Substitutions in an antibody Fv against a goldfish ribonuclease inhibitor-like protein

The target is a ribonuclease inhibitor-like protein from Carassius auratus, or possibly one domain of it. Its site combines a hydrophobic helical patch with a neighboring strand and loops rich in charged and polar residues.

Target sequence: MNNNNLQDSGVKLLCTGLENINCKLEILSLKNNCITEGGCHVLAAALNSNPSNLTELDLSENKLGNPGMKIISTLFENVQCRLEKLNLKNNCITEGGCHVLAAALNSNPSNLTELDMSENKLGNPGMKIILTLFENVQCRLEKLKVSE

Starting antibody Fv: VH: QVQLQESGPGLVKPSETLSLTCTVSGGSVTDLLILWGWIRQPPGKGLEWIGSINNRRNTFYNPSLKSRVTISVDTSKNQFSLKMNSMTAADTAVYYCARESVDIINPRSGQISINIGYWGQGTLVTVSS VL: QSALTQPPSVSGAPGQRVAISCTGSSANIGGGLEVHWYQQLPRTAPKLLIYGNDSRRSGVPDRFSGSQSGTSASLVITGLQPEDEADYFCQSNEVLSYNPVFGTGTKVTVL

Co-folded model of the target and the binder:
């Protein structure tokens, strides 16, 4: 479901359906839907309450910001999370979002192999923090996109 | 906004050395996962990568030009430079400085992808007696 | 370094679809190296349009799309506009060295 202008309230309706879908959905795309921090709360609650075979999540071109990143990073605190690919391209994420995401991924085993953070203004401090993921033996990250 | 500006002479005599400087603003020549590059374009023709330098001063050169090219960085001035020896008429081109972004594709094999998100406006260098 | 091969020119009327091919080899695109696309308007520097095969840079209209398969890549412009008249270059990297390699360039003419 891409480019549909769902906004945070539309995410709430979608997440009601996700909570009822048992282990069939592997790929969820919410690209360019004006999702903000509020939508992140609803999405994370749905995905954490009823973990599925979801391996790919595309949240690119939304308005998460660092507050939304804090909430999305809680997905990796769930030991049942099977996410392998996460797309956060162009979401107004800066150094603060890098701190919370890296903390979650460095402290918790994950299946994440691909992370796209392109077109966010991470800066050298944010970049240094994200690059620590490659030094962690518990992190399986292989592909990292950071192009601006 | 990152901005790049070339400076240097527009006219170089045959056999002499071209020296160009690129001034970086809105970013730093020490940025991680960035290479600072030079690309040229003869009038009416395609693009040719000359070489790049990273934040640790490692240099990478087009093999066809390597013997006469030197790229360097001055962190105190936030600049990087191109020197190309033994210029000939075939070297007449627009010269661009560039900020090249590195994406990591496979850290075990070392596979990367390089794209060029920011270009200077270009400076025409003519080689003429 | 071998250049990536592009057609010298393509043309279309406003509103039409044009496609630009970019053909490489196992030494670049076929080795799994990504393709990026640049637009060069007359007398200006190139500007990144598409990176990582299919990712549009912010601000690029969605009528531009990229794809890659095997040793080749394609840039498609739908709904062709007069301002799309420009030169277009693909770019990949060489295997092992990862040095940038450019395509030969394609002039798009809007009729």
């Amino acid at each position: 479901m891409n480019n549909n202008n769902l906004q945070d309230s539309g995410v709430k309706l979608l997440c009601t359906g996700l909570e009822n879908i048992n282990c069939k959905l592997e790929i969820l795309s919410l690209k360019n839907n004006c999702i903000t921090e509020g939508g992140c709360h609803v999405l994370a609650a749905a995905l954490n309450s009823n973990p599925s075979n979801l391996t790919e999540l595309d949240l690119s071109e939304n308005k998460l910001g660092n507050p939304g990143m804090k909430i999305i990073s809680t997905l990796f605190e769930n030991v049942q999370c099977r996410l392998e690919k996460l797309n956060l391209k162009n979401n107004c994420i800066t150094e603060g979002g890098c701190h919370v995401l890296a903390a979650a991924l460095n402290s918790n085993p994950s299946n994440l192999t691909e992370l796209d953070m392109s077109e966010n203004k991470l800066g050298n401090p944010g970049m240094k923090i994200i690059l620590t993921l490659f030094e962690n033996v518990q992190c399986r990250l292989e592909k990292l996109k950071v192009s601006e | 906004q990152v901005q790049l500006q070339e400076s240097g002479p527009g006219l170089v005599k045959p056999s002499e050395t071209l020296s160009l400087t690129c001034t970086v603003s809105g970013g730093s020549v020490t940025d991680l996962l960035i290479l600072w590059g030079w690309i040229r374009q003869p009038p009416g023709k395609g693009l040719e990568w000359i070489g790049s330098i990273n934040n640790r001063r490692n240099t990478f050169y087009n093999p066809s030009l390597k013997s006469r090219v030197t790229i360097s960085v001055d962190t105190s001035k936030n600049q990087f430079s191109l020197k190309m020896n033994s210029m000939t008429a075939a070297d007449t081109a627009v010269y661009y400085c560039a900020r090249e972004s590195v994406d990591i594709i496979n850290p075990r094999s070392g596979q990367i992808s390089i794209n060029i998100g920011y270009w200077g406006q270009g400076t025409l260098v003519t080689v003429s007696s | 370094q071998s250049a990536l091969t592009q057609p010298p020119s393509v043309s279309g009327a406003p509103g039409q679809r044009v496609a630009i091919s970019c053909t490489g080899s196992s030494a670049n695109i076929g080795g799994g190296l990504e393709v990026h696309w640049y637009q060069q308007l007359p007398r200006t520097a190139p500007k990144l349009l598409i990176y990582g095969n299919d990712s549009r840079r912010s601000g690029v209209p969605d009528r531009f799309s990229g794809s890659q398969s095997g040793t080749s890549a394609s840039l498609v412009i739908t709904g062709l506009q007069p301002e799309d008249e420009a030169d277009y270059f693909c770019q990949s990297n060489e295997v092992l060295s990862y040095n940038p390699v450019f395509g030969t360039g394609t002039k798009v003419t809007v009729l």

Binder residues carry the prefix H: for the heavy chain or L: for the light chain, and target residues have no prefix. Numbering is sequential along each chain. All structures and outcomes here are predictions from a model, and none has been measured in the laboratory.

At the start, CDR-H1 lies against the helix at Met127 and Leu131, while CDR-H3 touches Phe134 and follows the stretch from Glu142 to Ser147. The light chain adds mostly polar contacts. Each step is made on, and compared with, the best design so far, called the baseline.

1. Is the variant with H:Val102→Ile and H:Asn106→Ile predicted to be a stronger binder?

Result: No, it is predicted to be far weaker. In the baseline, these CDR-H3 residues only graze Val146 and Glu142, respectively. The variant cannot be placed reliably on the target, so its contacts offer no explanation. One or both positions may help shape the loop.

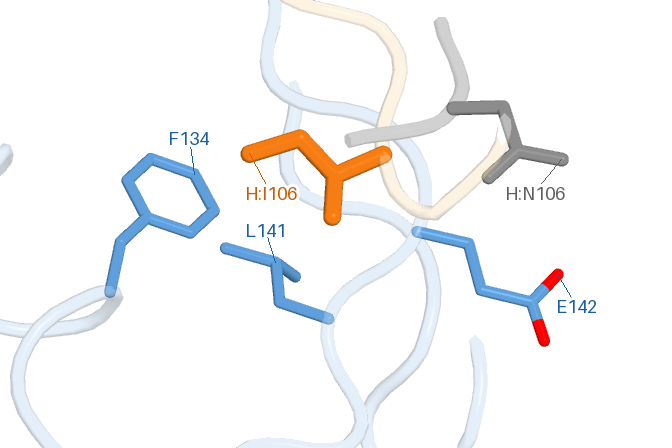
H:Asn106→Ile near Phe134, Leu141 and Glu142, with the old side chain in gray, the new one in orange and target residues in blue. Throughout, dashed lines are the polar contacts of just the one model drawn; the text follows the consensus of the predictions, so the two can differ.

2. With H:Ile105→His and L:Ser58→Asn, would the binder be expected to hold onto the target more firmly?

Result: No, less firmly in the model. The CDR-H3 histidine rests against Lys143 as isoleucine does. The CDR-L2 asparagine keeps the backbone hydrogen bond to Glu119 and adds a bond to Asn90. Other hydrogen bonds appear, but L:Glu34 loses its salt bridge with Lys145 and L:Tyr51 its packing against Glu119. These losses may outweigh the gains.

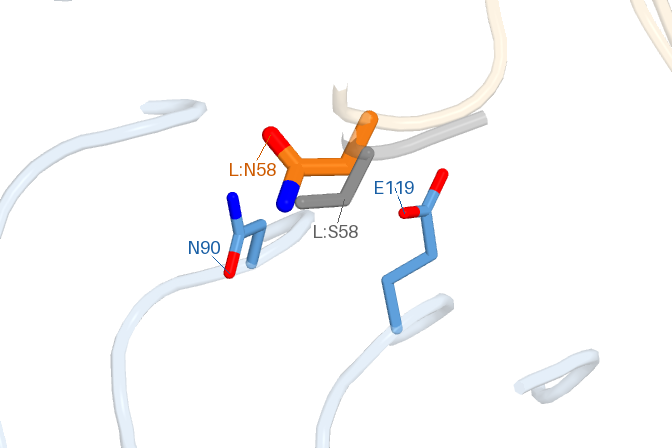
L:Ser58→Asn beside target residues Asn90 and Glu119.

3. Do L:Tyr51→Phe and L:Arg57→Tyr damage predicted binding to the target?

Result: They do; predicted binding suffers greatly. The framework residue L:Tyr51 hydrogen-bonds to Ser118 and Glu119, and L:Arg57 in CDR-L2 bonds to the backbone of Glu148. Phenylalanine lacks the hydroxyl for such bonds, which is a plausible cost. However, the variant yields no trustworthy complex, and either substitution could be responsible.

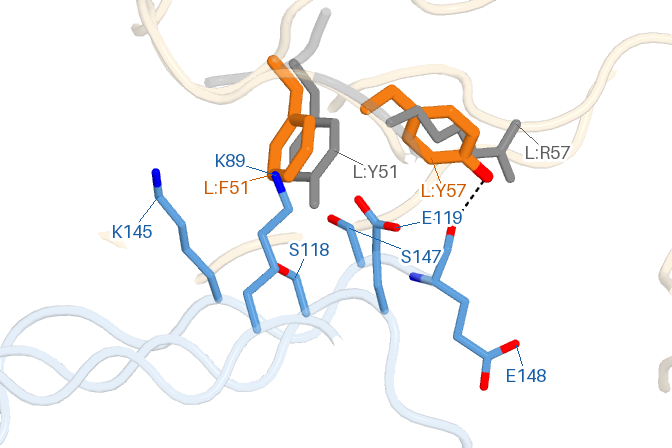
L:Tyr51→Phe and L:Arg57→Tyr with target residues Ser118, Glu119, Ser147 and Glu148.

4. In your opinion, do L:Tyr51→Ser and L:Gly52→Asp push the computed affinity up or down?

Result: Down, by a large computed margin. Serine removes the ring that lies against Ser118, Glu119 and Ser147. Aspartate adds bulk and charge to CDR-L2, where glycine just brushes Lys145. No dependable bound structure emerges. Steps 3 and 4 together suggest that the tyrosine matters, although neither isolates it.

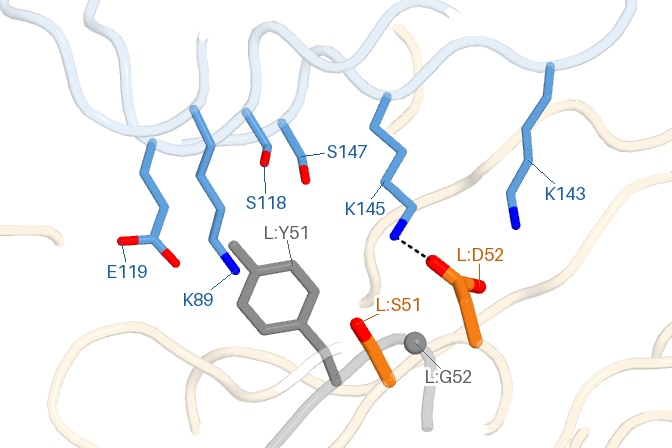
L:Tyr51→Ser and L:Gly52→Asp with target residues Ser118, Glu119, Lys145 and Ser147.

5. Weaker or stronger: the binder with H:Asp103→Glu?

Result: Much weaker, the model predicts. This CDR-H3 aspartate sits against Lys145 and hydrogen-bonds to the backbones of Val146 and Ser147, as well as the Ser147 side chain. Glutamate has the same charge but is one methylene longer. The variant's placement is uncertain, but the likely problem is a carboxylate that overshoots these closely spaced partners.

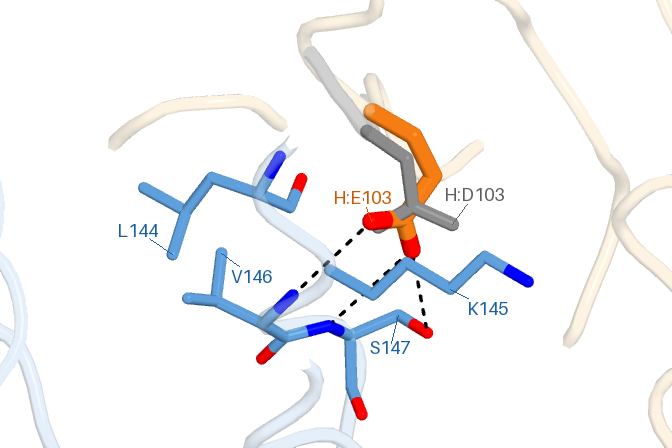
H:Asp103→Glu beside target residues Leu144, Lys145, Val146 and Ser147.

6. Should H:Pro107→Lys and H:Gly117→Ser go into the affinity-maturation round?

Result: Yes; they seem to boost predicted binding, and both CDR-H3 substitutions join the baseline. Lysine keeps proline's packing against Phe134 and Glu142, bonds to the Phe134 backbone, and pairs its own backbone with that of Glu142. Proline has no amide hydrogen, so replacing it may enable this pairing. Nearby, H:Arg108 gains a backbone bond to Glu142, while H:Ile105 eases away from Lys143. The new serine only skims Glu148, but its share of the gain cannot be separated out.

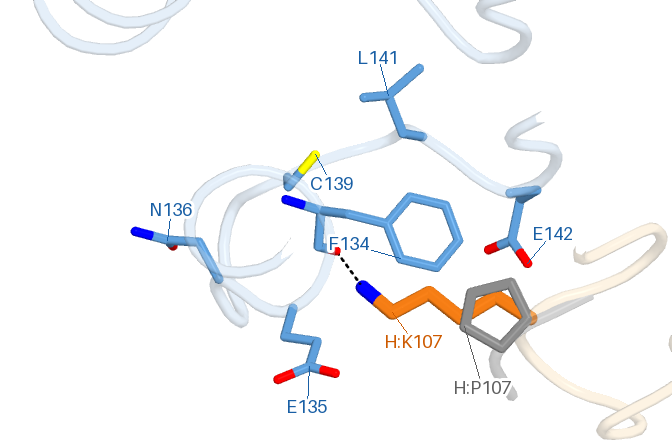
H:Pro107→Lys with target residues Phe134, Cys139, Leu141 and Glu142.

7. Is the variant with H:Leu33→Ile and H:Arg108→Asp predicted to be a stronger binder?

Result: No, it is modelled as weaker. In CDR-H1, isoleucine keeps the contact with Leu131 and also reaches Met127. In CDR-H3, arginine's salt bridge, packing and backbone bond with Glu142 give way to an aspartate close to that same acid. Charge repulsion is a reasonable explanation, though the pair is only tested together.

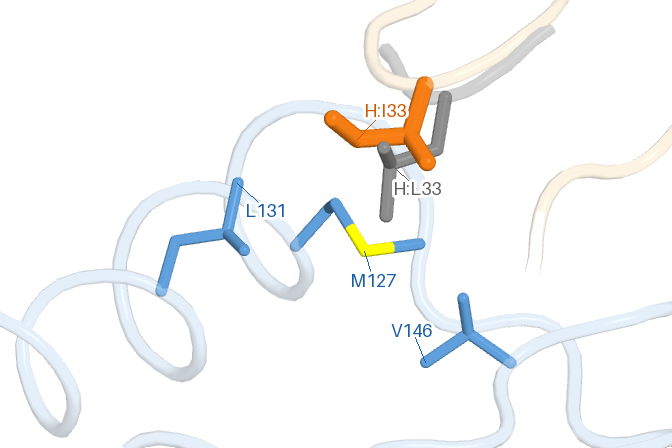
H:Leu33→Ile among target residues Met127, Leu131 and Val146.

8. With H:Asp103→Glu and L:Ser58→Lys, would the binder be expected to hold onto the target more firmly?

Result: No, its predicted hold is far less firm. Glutamate still touches Lys145 but makes none of aspartate's hydrogen bonds to Val146 and Ser147. H:Ser101 and H:Asn115 also let go of Ser147. The light-chain lysine trades a hydrogen bond to Asn90 for packing. Given step 5, the glutamate alone could account for the decline.

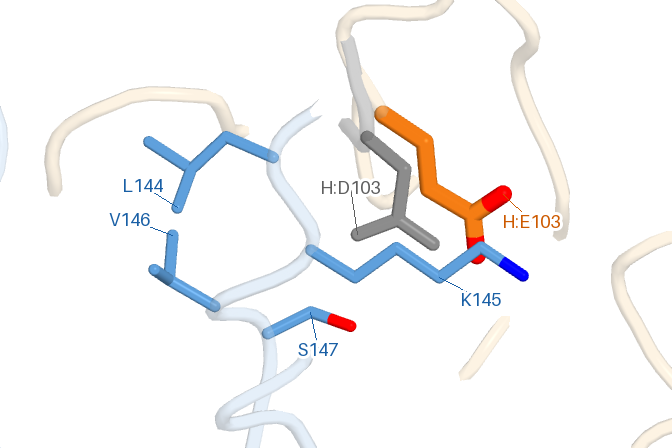
H:Asp103→Glu alongside the target segment from Leu144 to Ser147.

9. Does L:Arg56→Trp damage predicted binding to the target?

Result: It does; computed binding suffers. Tryptophan removes a CDR-L2 positive charge close to Lys31 and keeps the backbone bond to Lys89, which looks favorable. Elsewhere, H:Arg99 gains a salt bridge with Glu148, while H:Lys107 and H:Arg108 lose some contact with Glu142. The local contacts do not explain the outcome, though the bulky ring may be hard to accommodate.

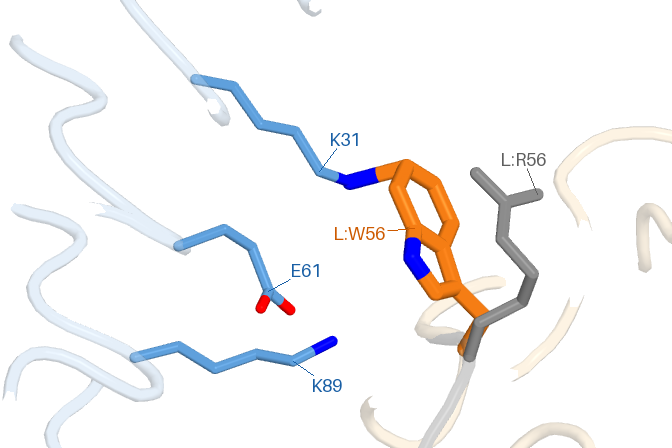
L:Arg56→Trp near target residues Lys31, Glu61 and Lys89.

10. Would you say that H:Ile104→Leu and H:Lys107→Arg push the computed affinity up or down?

Result: Down, according to the prediction. Leucine preserves the CDR-H3 contact with Phe134 and the main-chain bond with Leu144. Arginine retains lysine's contacts and adds a bond to the Cys139 backbone. Nothing in these contacts accounts for the drop, so a subtler change in shape may be involved.

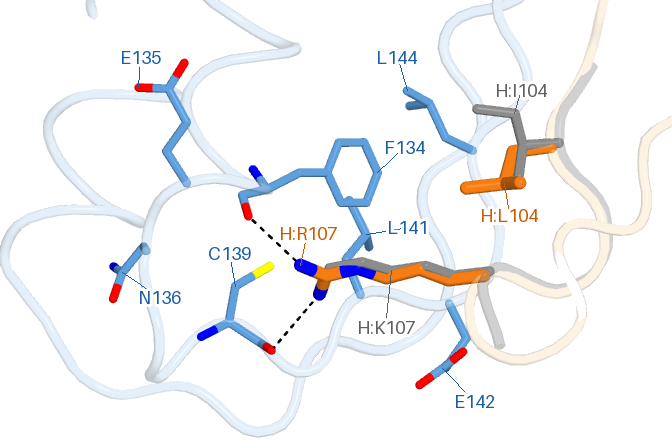
H:Ile104→Leu and H:Lys107→Arg with target residues Phe134, Cys139, Glu142 and Leu144.

11. Weaker or stronger: the binder with H:Ile34→Arg?

Result: Stronger in the model, and the substitution enters the baseline. The CDR-H1 isoleucine has no lasting contact with the target, whereas arginine reaches the Val146 backbone and forms a salt bridge with Glu148. Around it, H:Leu33 settles against Val146, H:Arg99 forms its own bridge with Glu148, and H:Tyr118 leans on that glutamate. A long, positive hydrogen-bond donor appears well suited to this acidic end of the target.

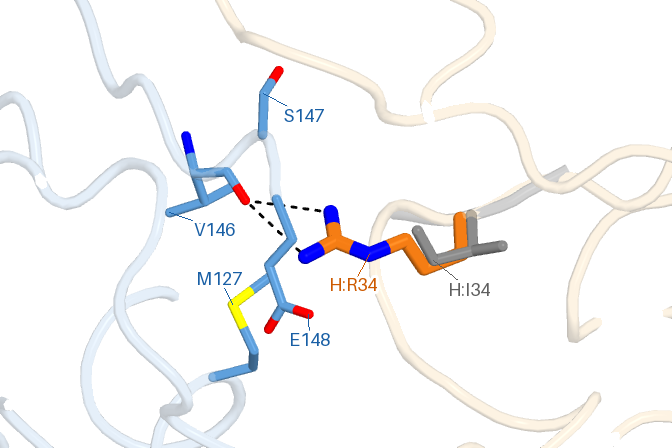
H:Ile34→Arg with target residues Met127, Val146, Ser147 and Glu148.

12. Should H:Lys107→Met and H:Asn115→Lys go into the affinity-maturation round?

Result: No; they seem to undermine predicted binding severely. Methionine keeps the Phe134 packing and the main-chain pairing with Glu142 but loses lysine's other contacts with both. The new lysine at H:115, also in CDR-H3, still bonds to Ser147. However, H:Asp103 loses its bond to the Ser147 backbone, and CDR-H1 loses packing at Leu131 and Val146. The longer side chain may crowd the Ser147 network, but neither substitution is isolated.

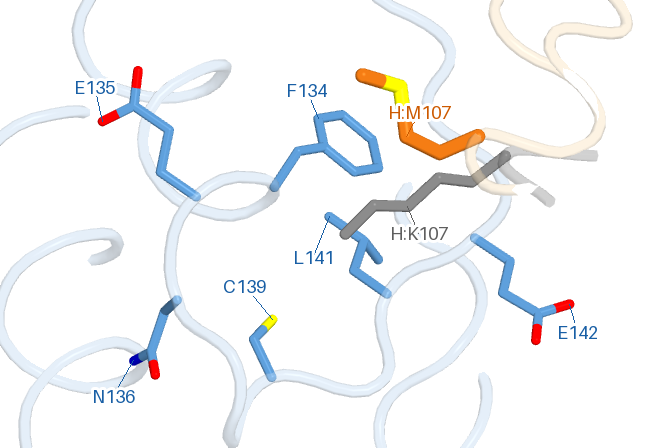
H:Lys107→Met near target residues Phe134, Leu141 and Glu142.

13. Is the variant with H:Lys107→Phe and L:Arg56→Gln predicted to be a stronger binder?

Result: No, it is predicted to bind about as well, and the baseline stays. Phenylalanine gives up some hydrogen bonds but still lies against Phe134 and Glu142 and keeps the main-chain pairing. Glutamine removes the like charge near Lys31 and retains the bond to Lys89. Either both changes are tolerated or their effects cancel.

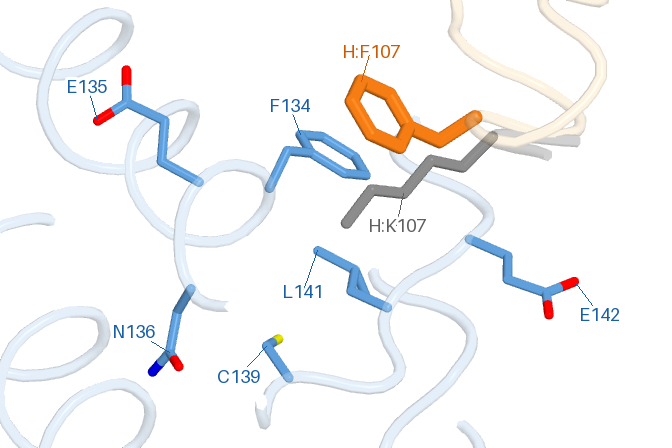
H:Lys107→Phe near target residues Phe134, Cys139 and Glu142.

14. With H:Ile105→Tyr, would the binder be expected to hold onto the target more firmly?

Result: No, far less firmly by prediction. In the baseline, isoleucine has only glancing contact with Glu142 and Lys143. Tyrosine presses against Lys143, but the salt bridge from L:Glu34 to Lys145 disappears. So do an H:Lys107 backbone bond to Glu142 and the H:Leu32 contact with Leu131. The same salt bridge is lost with histidine in step 2, suggesting that a ring here disturbs its surroundings.

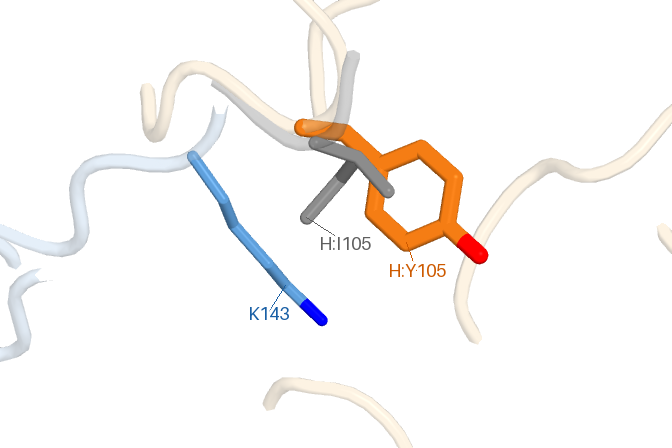
H:Ile105→Tyr beside target residue Lys143.

15. Do H:Asn54→Asp and H:Ile105→Leu damage predicted binding to the target?

Result: They don't; predicted binding improves, and both are carried into the baseline. Position H:54, in CDR-H2, makes no consistent target contact before or after. Leucine lightly brushes Glu142, Lys143 and now Lys145. Meanwhile, H:Leu32 loses its packing with Leu131, and H:Lys107 its bond to the Phe134 backbone. The contacts do not explain the gain, and neither substitution can be credited alone.

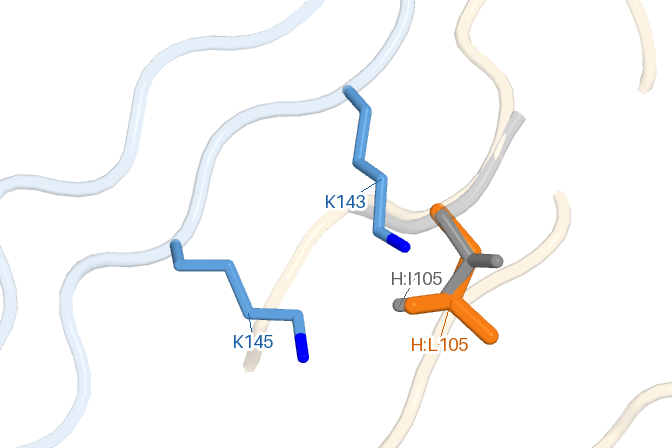
H:Ile105→Leu beside target residues Lys143 and Lys145.

16. In your view, do H:Asp31→Val and H:Arg34→Lys push the computed affinity up or down?

Result: Down in the model, so neither CDR-H1 substitution is kept. Valine makes closer contact with Asn124 than aspartate does. Lysine, however, scarcely reaches Met127 and Val146, and it lacks both arginine's bond to the Val146 backbone and the Glu148 salt bridge. Together with step 11, this suggests that arginine's reach and guanidinium group matter beyond charge, although valine may share the blame.

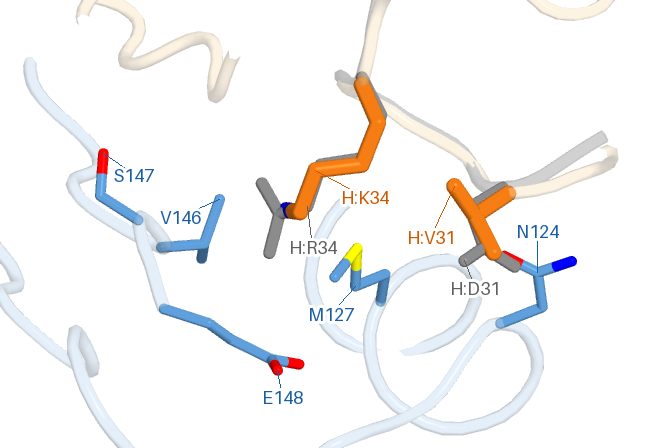
H:Asp31→Val and H:Arg34→Lys with target residues Asn124, Met127, Val146 and Glu148.

The best design overall comes from step 15 and is predicted to bind far better than the start, with a confidently modelled interface. It carries H:Ile34→Arg, H:Asn54→Asp, H:Ile105→Leu, H:Pro107→Lys and H:Gly117→Ser, and its light chain is unchanged.

Final sequence: VH: QVQLQESGPGLVKPSETLSLTCTVSGGSVTDLLRLWGWIRQPPGKGLEWIGSIDNRRNTFYNPSLKSRVTISVDTSKNQFSLKMNSMTAADTAVYYCARESVDILNKRSGQISINISYWGQGTLVTVSS VL: QSALTQPPSVSGAPGQRVAISCTGSSANIGGGLEVHWYQQLPRTAPKLLIYGNDSRRSGVPDRFSGSQSGTSASLVITGLQPEDEADYFCQSNEVLSYNPVFGTGTKVTVL

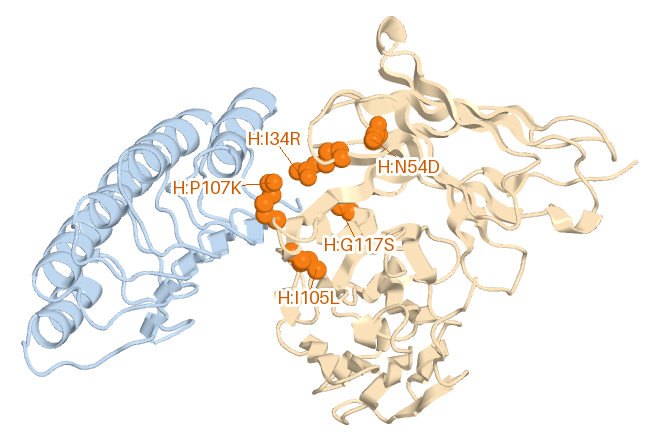
The whole final complex, with the target in pale blue, the binder in pale orange and side chains that differ from the start as orange spheres.

Against this target, the predictions favor a precise polar fit around Val146, Ser147 and Glu148. The clearest evidence, from single substitutions, supports a short aspartate at H:103 and a long arginine at H:34. H:Arg99, H:Ser101, H:Asn115 and H:Tyr118 surround this segment, while H:Leu32, H:Leu33 and H:Ile104 supply aliphatic contacts to the helical patch at Met127, Leu131 and Phe134.

With less certainty, paired substitutions favor leucine at H:105 and a residue at H:107 that pairs backbones with Glu142 while resting against both Phe134 and Glu142, such as lysine or perhaps phenylalanine. H:Asp54 and H:Ser117 accompany gains but have no clear role. In the light chain, the predictions support keeping L:Tyr51 beside Ser118 and Glu119, L:Arg57 at the Glu148 backbone and the acidic L:Glu34 opposite Lys145.

The predictions disfavor glutamate at H:103, tyrosine and possibly other rings at H:105, and tryptophan at L:56. More tentatively, they also count against an acid at H:108 and lysine at H:34 or H:115.